MlpB protein, from Flavobacteriaceae, is the target: MSCNSNEKKEVVSQEISKKETLVVTPTKQVVSTSNFEIVENEKVCMVNDRYMTVKQIPIEADGTIYWGCCENCVKKLQENIAGVRNAKDPITGNEVDKANAVIVQNKENGVVFYFESKSSAEKFIASNS
The binder is a nanobody, numbered like the target sequentially along its chain, and its starting sequence is: QVQLQESGGGLVQPGGSLRLSCIASGRTSSIHEIGWFRQVPGKERTFVSGINLDFDSTYYVNSVKGRFTISRDRAKNTVYLQMNSLKPEDTAVYYCAARERQGFFSYWGQGTQVTVSS

The two are predicted to dock like this:
Amino acid sequence: MSCNSNEKKEVVSQEISKKETLVVTPTKQVVSTSNFEIVENEKVCMVNDRYMTVKQIPIEADGTIYWGCCENCVKKLQENIAGVRNAKDPITGNEVDKANAVIVQNKENGVVFYFESKSSAEKFIASNS
Amino acid sequence: QVQLQESGGGLVQPGGSLRLSCIASGRTSSIHEIGWFRQVPGKERTFVSGINLDFDSTYYVNSVKGRFTISRDRAKNTVYLQMNSLKPEDTAVYYCAARERQGFFSYWGQGTQVTVSS
Repeated sequence: MSCNSNEKKEVVSQEISKKETLVVTPTKQVVSTSNFEIVENEKVCMVNDRYMTVKQIPIEADGTIYWGCCENCVKKLQENIAGVRNAKDPITGNEVDKANAVIVQNKENGVVFYFESKSSAEKFIASNS
Repeated sequence: QVQLQESGGGLVQPGGSLRLSCIASGRTSSIHEIGWFRQVPGKERTFVSGINLDFDSTYYVNSVKGRFTISRDRAKNTVYLQMNSLKPEDTAVYYCAARERQGFFSYWGQGTQVTVSS
């Protein structure tokens, strides 16, 4: 059975802003033009590792809450939490539990990355502007 | 370790259709998602569509939603992008791309040209 959100196979297609390369002219006013942003954990499918536009289905395991987008993802979380719950922070290299992570999406395509701290997430965002 | 080979590009009139194919080979067991990006000369590559290989969940940017369909044939290890109702602004080099779980798209094909003009 395939994992289709009720939003169908349509993805969280954030309106991908045109191109950017809008050079931060410099100096001050550092307004981030990054395609990356911190998102709410409850709107992430932790099996597909994708930001969704709506609150996902909660699954409680070991006193923490994980989120899945459909019956198959919920079942995978329930039946194999150990295989799904962890991610690797791309800045620090440390393992992080997805339930406790700071989560960053790529707004272009909804792909998410998991970070052990807000500081790590912000470093990632700054490095990928 | 993972190699991607696109095919199916070409010249087509506005309103026409093309189907792109991407054959994946090598150490593909680590791949979480295969997708398509496109690039207009002088611009950055931009995401078009992706298919997650766990349960075939599909993703599209808004500008192609309803016109493009991504799918795959597991037996052939091939991902397809069916492009219908093509517009001149769809003209670009299309790249197949793949990512491992929790990674960037880091495997890329060589690209195939799609040109939509009368």
Wherever this text speaks of structure or binding, it reports what a computer model predicted, not what an experiment measured.

### G103Y

Note re G103Y, in CDR3: it was predicted to weaken affinity for the target by a wide margin. In the parent, G103 only came near V111 and F113 of the target, with no side chain to pack there. With Y103 the model settled on no reliable placement of the binder, so no new contacts can be read. A large aromatic side chain may simply have been hard to fit at this point of the loop. The parent was kept.

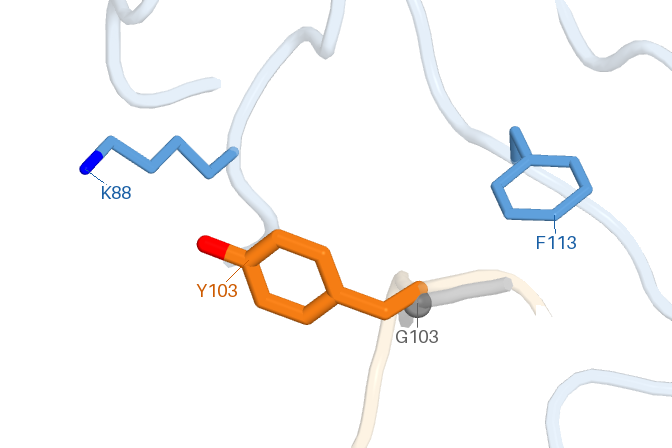
Close-up of G103Y, with the old side chain in gray, the new one in orange, and target residues K88 and F113 in blue. Here and below, any dashes link polar atoms that lie close in one sampled model; the text goes by what most predictions agree on, which may be fewer bonds.

### S57V + R99Y

With S57V + R99Y, binding was predicted to weaken greatly. S57, in CDR2, had hydrogen-bonded to the backbone of the target's C3 and to N48. R99, in CDR3, had packed against V111 while sitting close to R50, a residue of the same charge. The variant gave no trustworthy pose. Valine's side chain cannot hydrogen-bond, which may have cost the contacts of S57, but the two edits came together and neither can be blamed alone. The parent stayed in place.

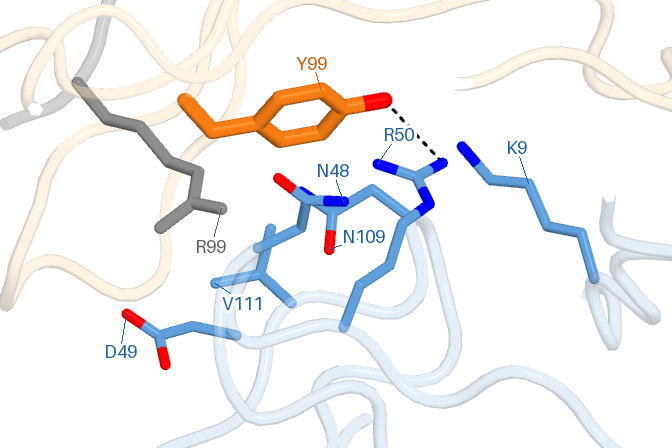
Close-up of R99Y, with target residues R50, V111, N48 and D49 among those drawn.

### G103L + F104Y

What G103L + F104Y produced, where the target is concerned, was much tighter predicted binding. Both edits lie in CDR3. F104 had packed against the target's F36, F113 and F124; Y104 packed against V111 and F113 and hydrogen-bonded to N106 and N109. L103 made only slight contact with F113, and the whole pose shifted. Tyrosine keeps an aromatic ring and adds a hydroxyl, which probably suits a patch where hydrophobic residues lie beside asparagines. The share owed to L103 is unknown. This variant became the parent.

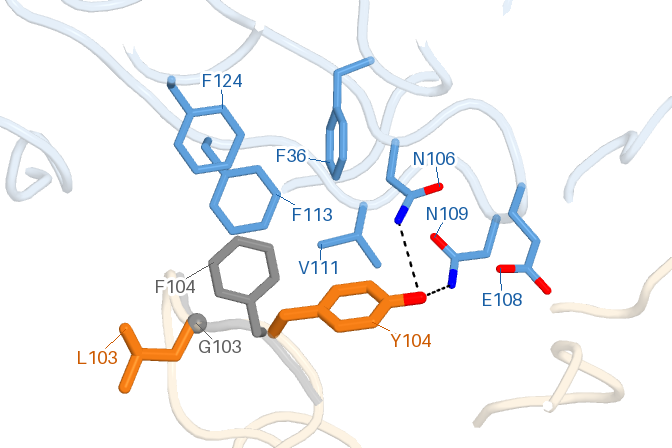
Close-up of G103L + F104Y, with target residues F36, N106, N109, V111 and F113 among those drawn.

### T58K + L103T

Versus the parent, the T58K + L103T variant was probably an equally good binder, by the model's estimate. T58, in CDR2, had hydrogen-bonded to the target's N6; K58 lost that bond and merely came near K8. In CDR3, both L103 and T103 only grazed F113. Lysine had little to gain beside another positive charge, and the change at 103 altered almost nothing in contact. Neither edit was carried forward.

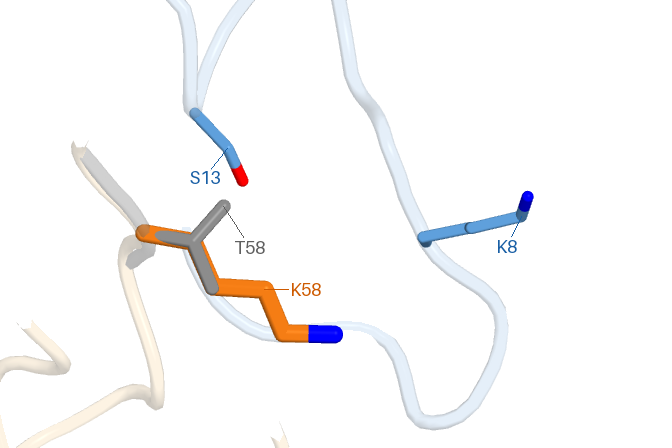
Close-up of T58K, with the old binder laid onto the new pose and target residues K8 and S13 drawn.

### H32F + Y104F

Note re H32F + Y104F: together they were predicted to weaken affinity for the target severely. H32, in CDR1, had packed on the target's N48 and hydrogen-bonded to its backbone. Y104, in CDR3, had hydrogen-bonded to N106 and N109 and packed on V111 and F113. No dependable pose emerged for the variant. Phenylalanine cannot make side-chain hydrogen bonds, so polar contacts were probably lost at both positions. The starting design had itself carried F104, in a different pose, and the pair leaves the two effects unseparated. The parent was unchanged.

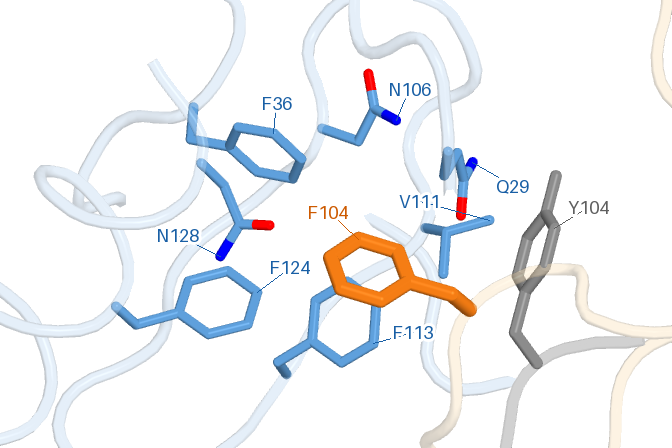
Close-up of Y104F, with target residues F36, N106, V111 and F113 among those drawn.

### T58L + Y59L

With T58L + Y59L, both in CDR2, predicted binding weakened by a large step. T58 had hydrogen-bonded to the target's N6, while Y59 had packed on E7 and R50 and hydrogen-bonded to N48. The model could not place the variant with confidence. Leucine is purely hydrophobic, a poor match for these polar and charged neighbors, though which substitution mattered more cannot be told. The parent was retained.

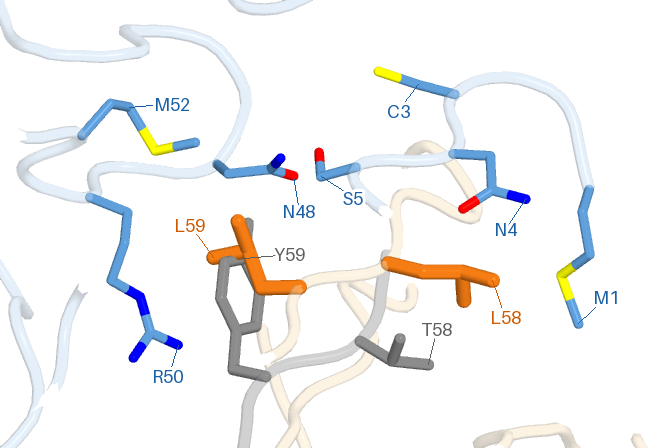
Close-up of T58L + Y59L, with target residues N4, S5, N48 and R50 among those drawn.

### Q102W

What Q102W produced, where the target is concerned, was tighter predicted binding. Q102, in CDR3, had packed only on the target's A87. W102 packed on A87, K88, K98 and Y114. Elsewhere, H32 lost both its packing on N48 and its hydrogen bond to that residue's backbone, and N52 no longer packed on N48. The broad surface of tryptophan may have more than made up for those losses. This was a single edit, so the predicted gain belongs to it. The variant became the parent.

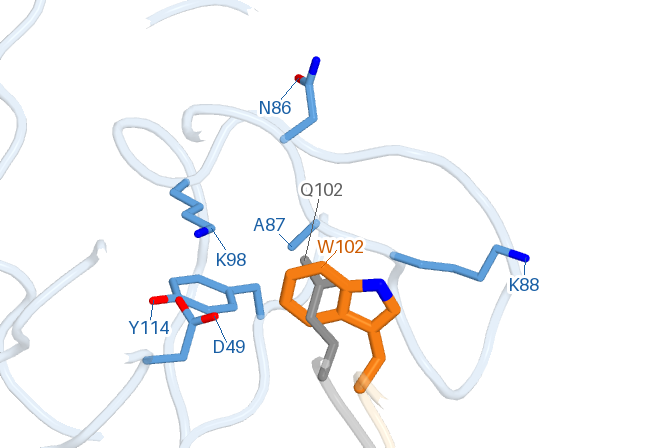
Close-up of Q102W, with target residues A87, K88, K98 and Y114 among those drawn.

### E33W

Versus the parent, the E33W variant was probably much the weaker binder, according to the model. E33, in CDR1, had formed a salt bridge with the target's R50. Tryptophan carries no charge and cannot replace that pairing, which is the likeliest reason for the drop. The variant's own contacts are unknown, since its pose was not reliable. The parent kept E33.

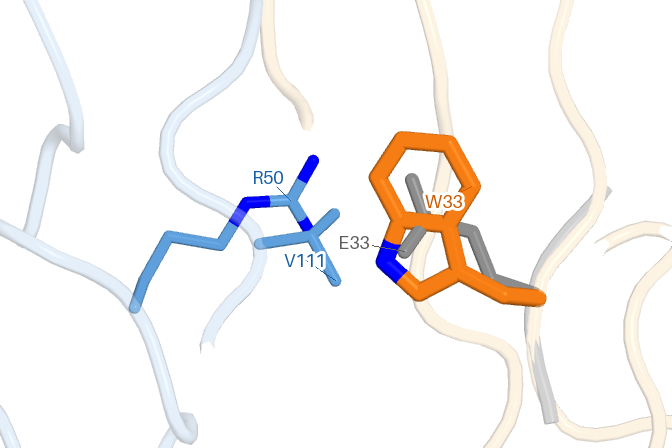
Close-up of E33W, with the variant laid onto the earlier design's pose and target residues R50 and V111 drawn.

### F55Y + Y59R

Note re F55Y + Y59R, both in CDR2: the pair was predicted to weaken affinity for the target heavily. F55 had packed on the target's V47 and K76, and Y59 on R50. Once more the variant had no pose that could be trusted. Arginine at 59 would bring a positive charge toward R50, and repulsion may have contributed. F55Y is the milder substitution, but nothing here isolates it. The parent remained.

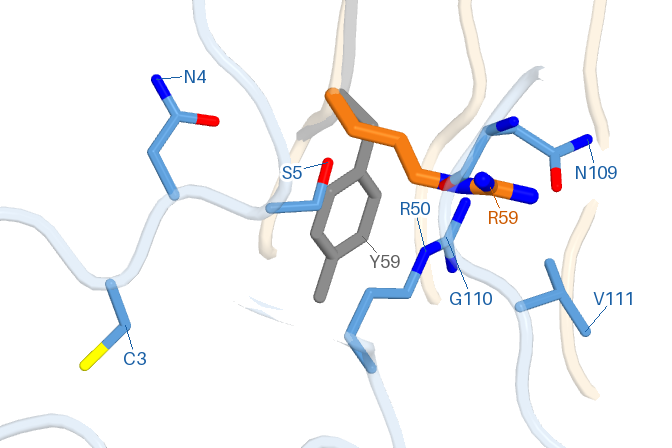
Close-up of Y59R, with the variant laid onto the earlier design's pose and target residues R50, N109 and V111 among those drawn.

### R101H + Y104N

With R101H + Y104N, both in CDR3, binding was predicted to weaken drastically. R101 had formed a salt bridge with the target's D49, despite the like charge of K98 nearby; H101 held no steady contact. Y104 had hydrogen-bonded to N106 and N109 and packed on N106, V111 and F113; N104 packed only on F113. The pose also shifted. The loss of an ion pair and of an aromatic ring probably both counted, in unknown proportion. The parent stood.

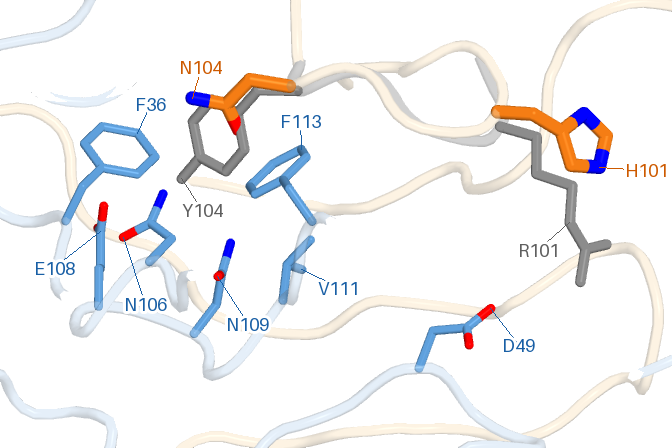
Close-up of R101H + Y104N, with target residues D49, N106, N109, V111 and F113 among those drawn.

### W102T

What W102T produced, where the target is concerned, was essentially unaltered predicted binding. W102 had packed on the target's A87, K88, K98 and Y114. T102 packed on A87 alone, and its backbone hydrogen-bonded to D49. The pose shifted: H32 packed on N48 and hydrogen-bonded to the backbones of V47 and N48, while F55 lost its packing on V47, R101 its salt bridge with D49, and Y104 its packing on N106. These gains and losses may have roughly cancelled. The parent kept W102.

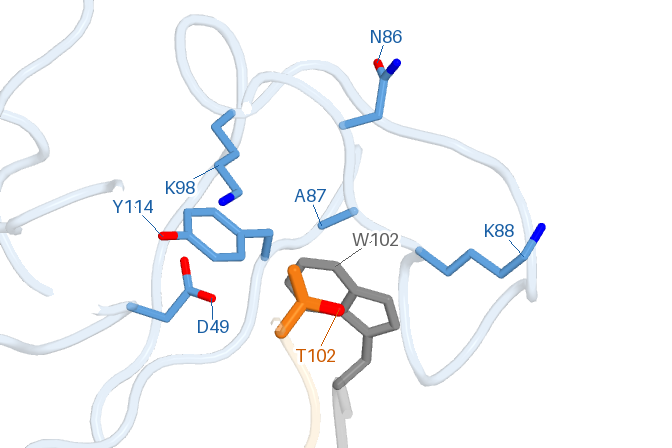
Close-up of W102T, with target residues D49, A87, K88, K98 and Y114 among those drawn.

### D56P + L103I

Versus the parent, the D56P + L103I variant was probably the stronger binder, on the model's prediction. In CDR2, neither D56 nor P56 held a steady contact with the target. In CDR3, L103 had come near P90 and F113, and I103 came near F113 only. F55 also stopped packing on V47, and W102 on K98. The contacts therefore do not explain the gain, and it cannot be assigned to either edit. The variant became the parent.

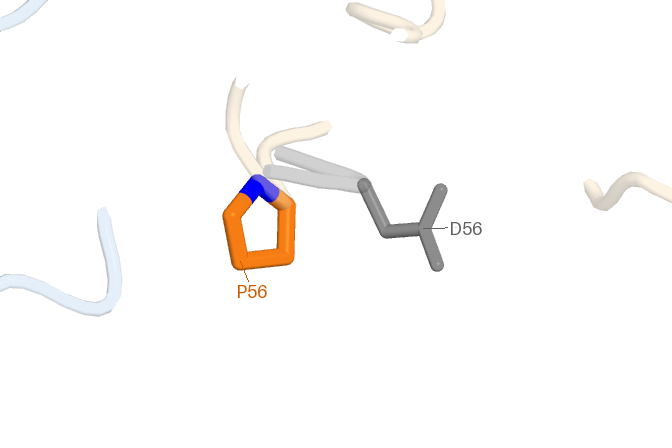
Close-up of D56P, with the old binder laid onto the new pose and no target residue close enough to be drawn.

### F55A + F105N

Note re F55A + F105N: this pair was predicted to weaken affinity for the target by a large amount. F55, in CDR2, had made slight contact with the target's V47 and N48, and F105, in CDR3, with N109. The variant yielded no credible pose. Contacts this light do not account for so large a loss, and the edits were not tested apart. The parent was kept.

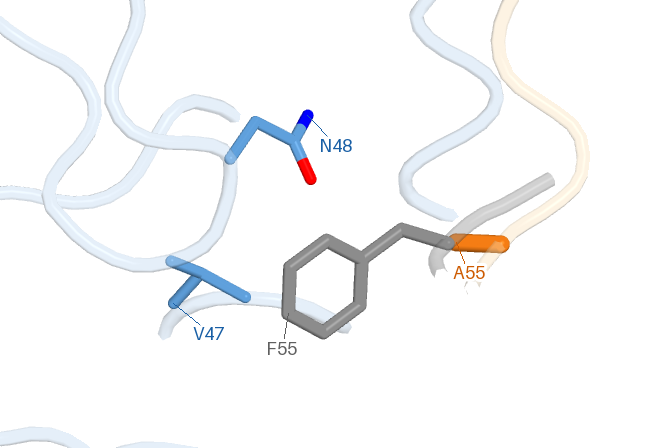
Close-up of F55A, with the variant laid onto the earlier design's pose and target residues V47 and N48 drawn.

### R101Y

With R101Y, in CDR3, predicted binding weakened markedly, again by a large step. R101 had paired with the target's D49 in a salt bridge, close to the like charge of K98. Y101 only brushed D49. S57 gained hydrogen bonds to N48 and to the backbone of C3, while Y104 lost its packing on F36. Tyrosine has no positive charge to offer D49, which probably outweighed the bonds gained. The parent kept R101.

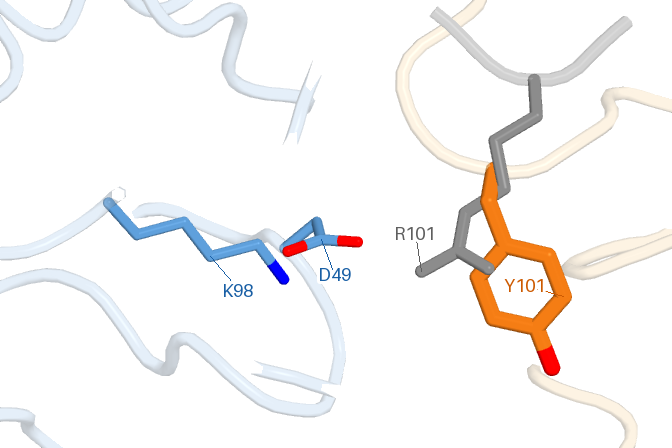
Close-up of R101Y, with target residues D49 and K98 drawn.

### W102Q + Y104L

What W102Q + Y104L produced, where the target is concerned, was far weaker predicted binding. Both edits are in CDR3. W102 had packed on the target's D49, A87, K88 and Y114; Q102 packed on A87 and hydrogen-bonded to the backbone of K88. Y104 had packed on F36, N106, V111 and F113 and hydrogen-bonded to N106 and N109; L104 packed only on F36 and F113. N52 gained a hydrogen bond to the backbone of N48, and F55 gained packing on V47 and K76. Leucine cannot hydrogen-bond to the asparagines, a probable part of the loss, but the pair does not isolate it. The parent was left as it was.

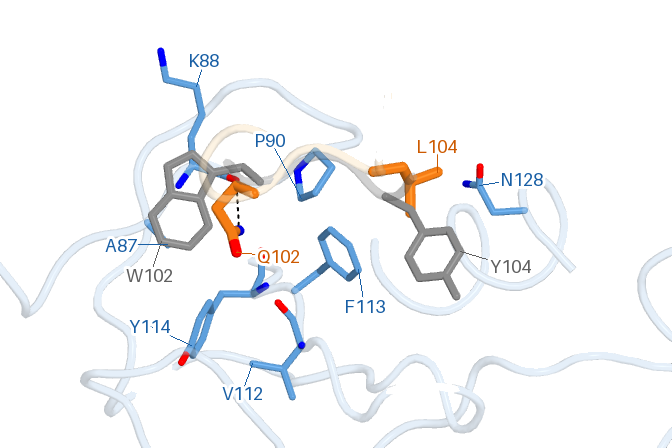
Close-up of W102Q + Y104L, with target residues A87, K88, F113 and Y114 among those drawn.

### Final design

The best design overall was the D56P + L103I variant. It differs from the start by D56P, Q102W, G103I and F104Y, and was predicted to bind far better.

Final sequence: QVQLQESGGGLVQPGGSLRLSCIASGRTSSIHEIGWFRQVPGKERTFVSGINLDFPSTYYVNSVKGRFTISRDRAKNTVYLQMNSLKPEDTAVYYCAARERWIYFSYWGQGTQVTVSS

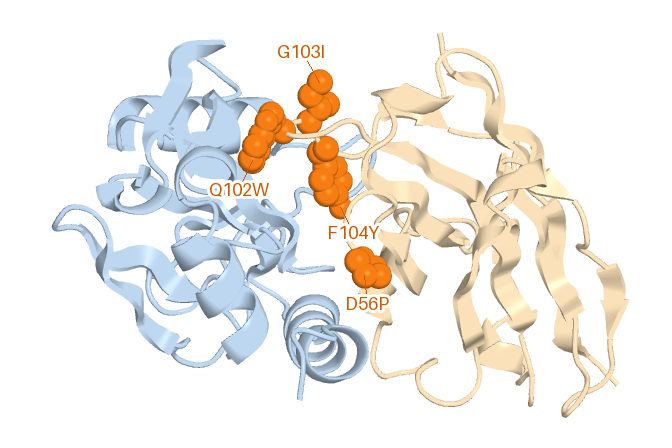
The whole final complex, with the target in pale blue, the binder in pale orange, and the side chains that differ from the start as orange spheres.

### What this target wants from a binder

The predictions favor a binder that matches the charges of MlpB and fills its hydrophobic patch with an aromatic side chain that can also hydrogen-bond. Position 33 calls for a negative charge to meet R50; tryptophan there was predicted to be costly. Position 101 favors arginine, facing D49. Tyrosine alone did badly, as did histidine alongside another edit, although W102T held level without that salt bridge.

Position 104 favors tyrosine, which reaches F36, V111 and F113 as well as N106 and N109. Phenylalanine, asparagine and leucine all fared worse there, but always with a second edit. Position 102 gained from tryptophan over glutamine, yet threonine matched it, so a large aromatic is useful rather than essential. Position 103 accepted leucine, threonine and isoleucine, always in pairs, whereas tyrosine in place of the original glycine was predicted to be harmful.

In CDR2, Y59 beside R50 is best left alone: leucine and arginine both came with large predicted losses, again in pairs. The same caution applies to F55. F47, which packs on E108 and N109 and forms a backbone hydrogen bond to E108, was never varied, so its importance is untested. Above all, the predictions advise against removing a charge that pairs with R50 or D49, and against placing more positive charge near R50.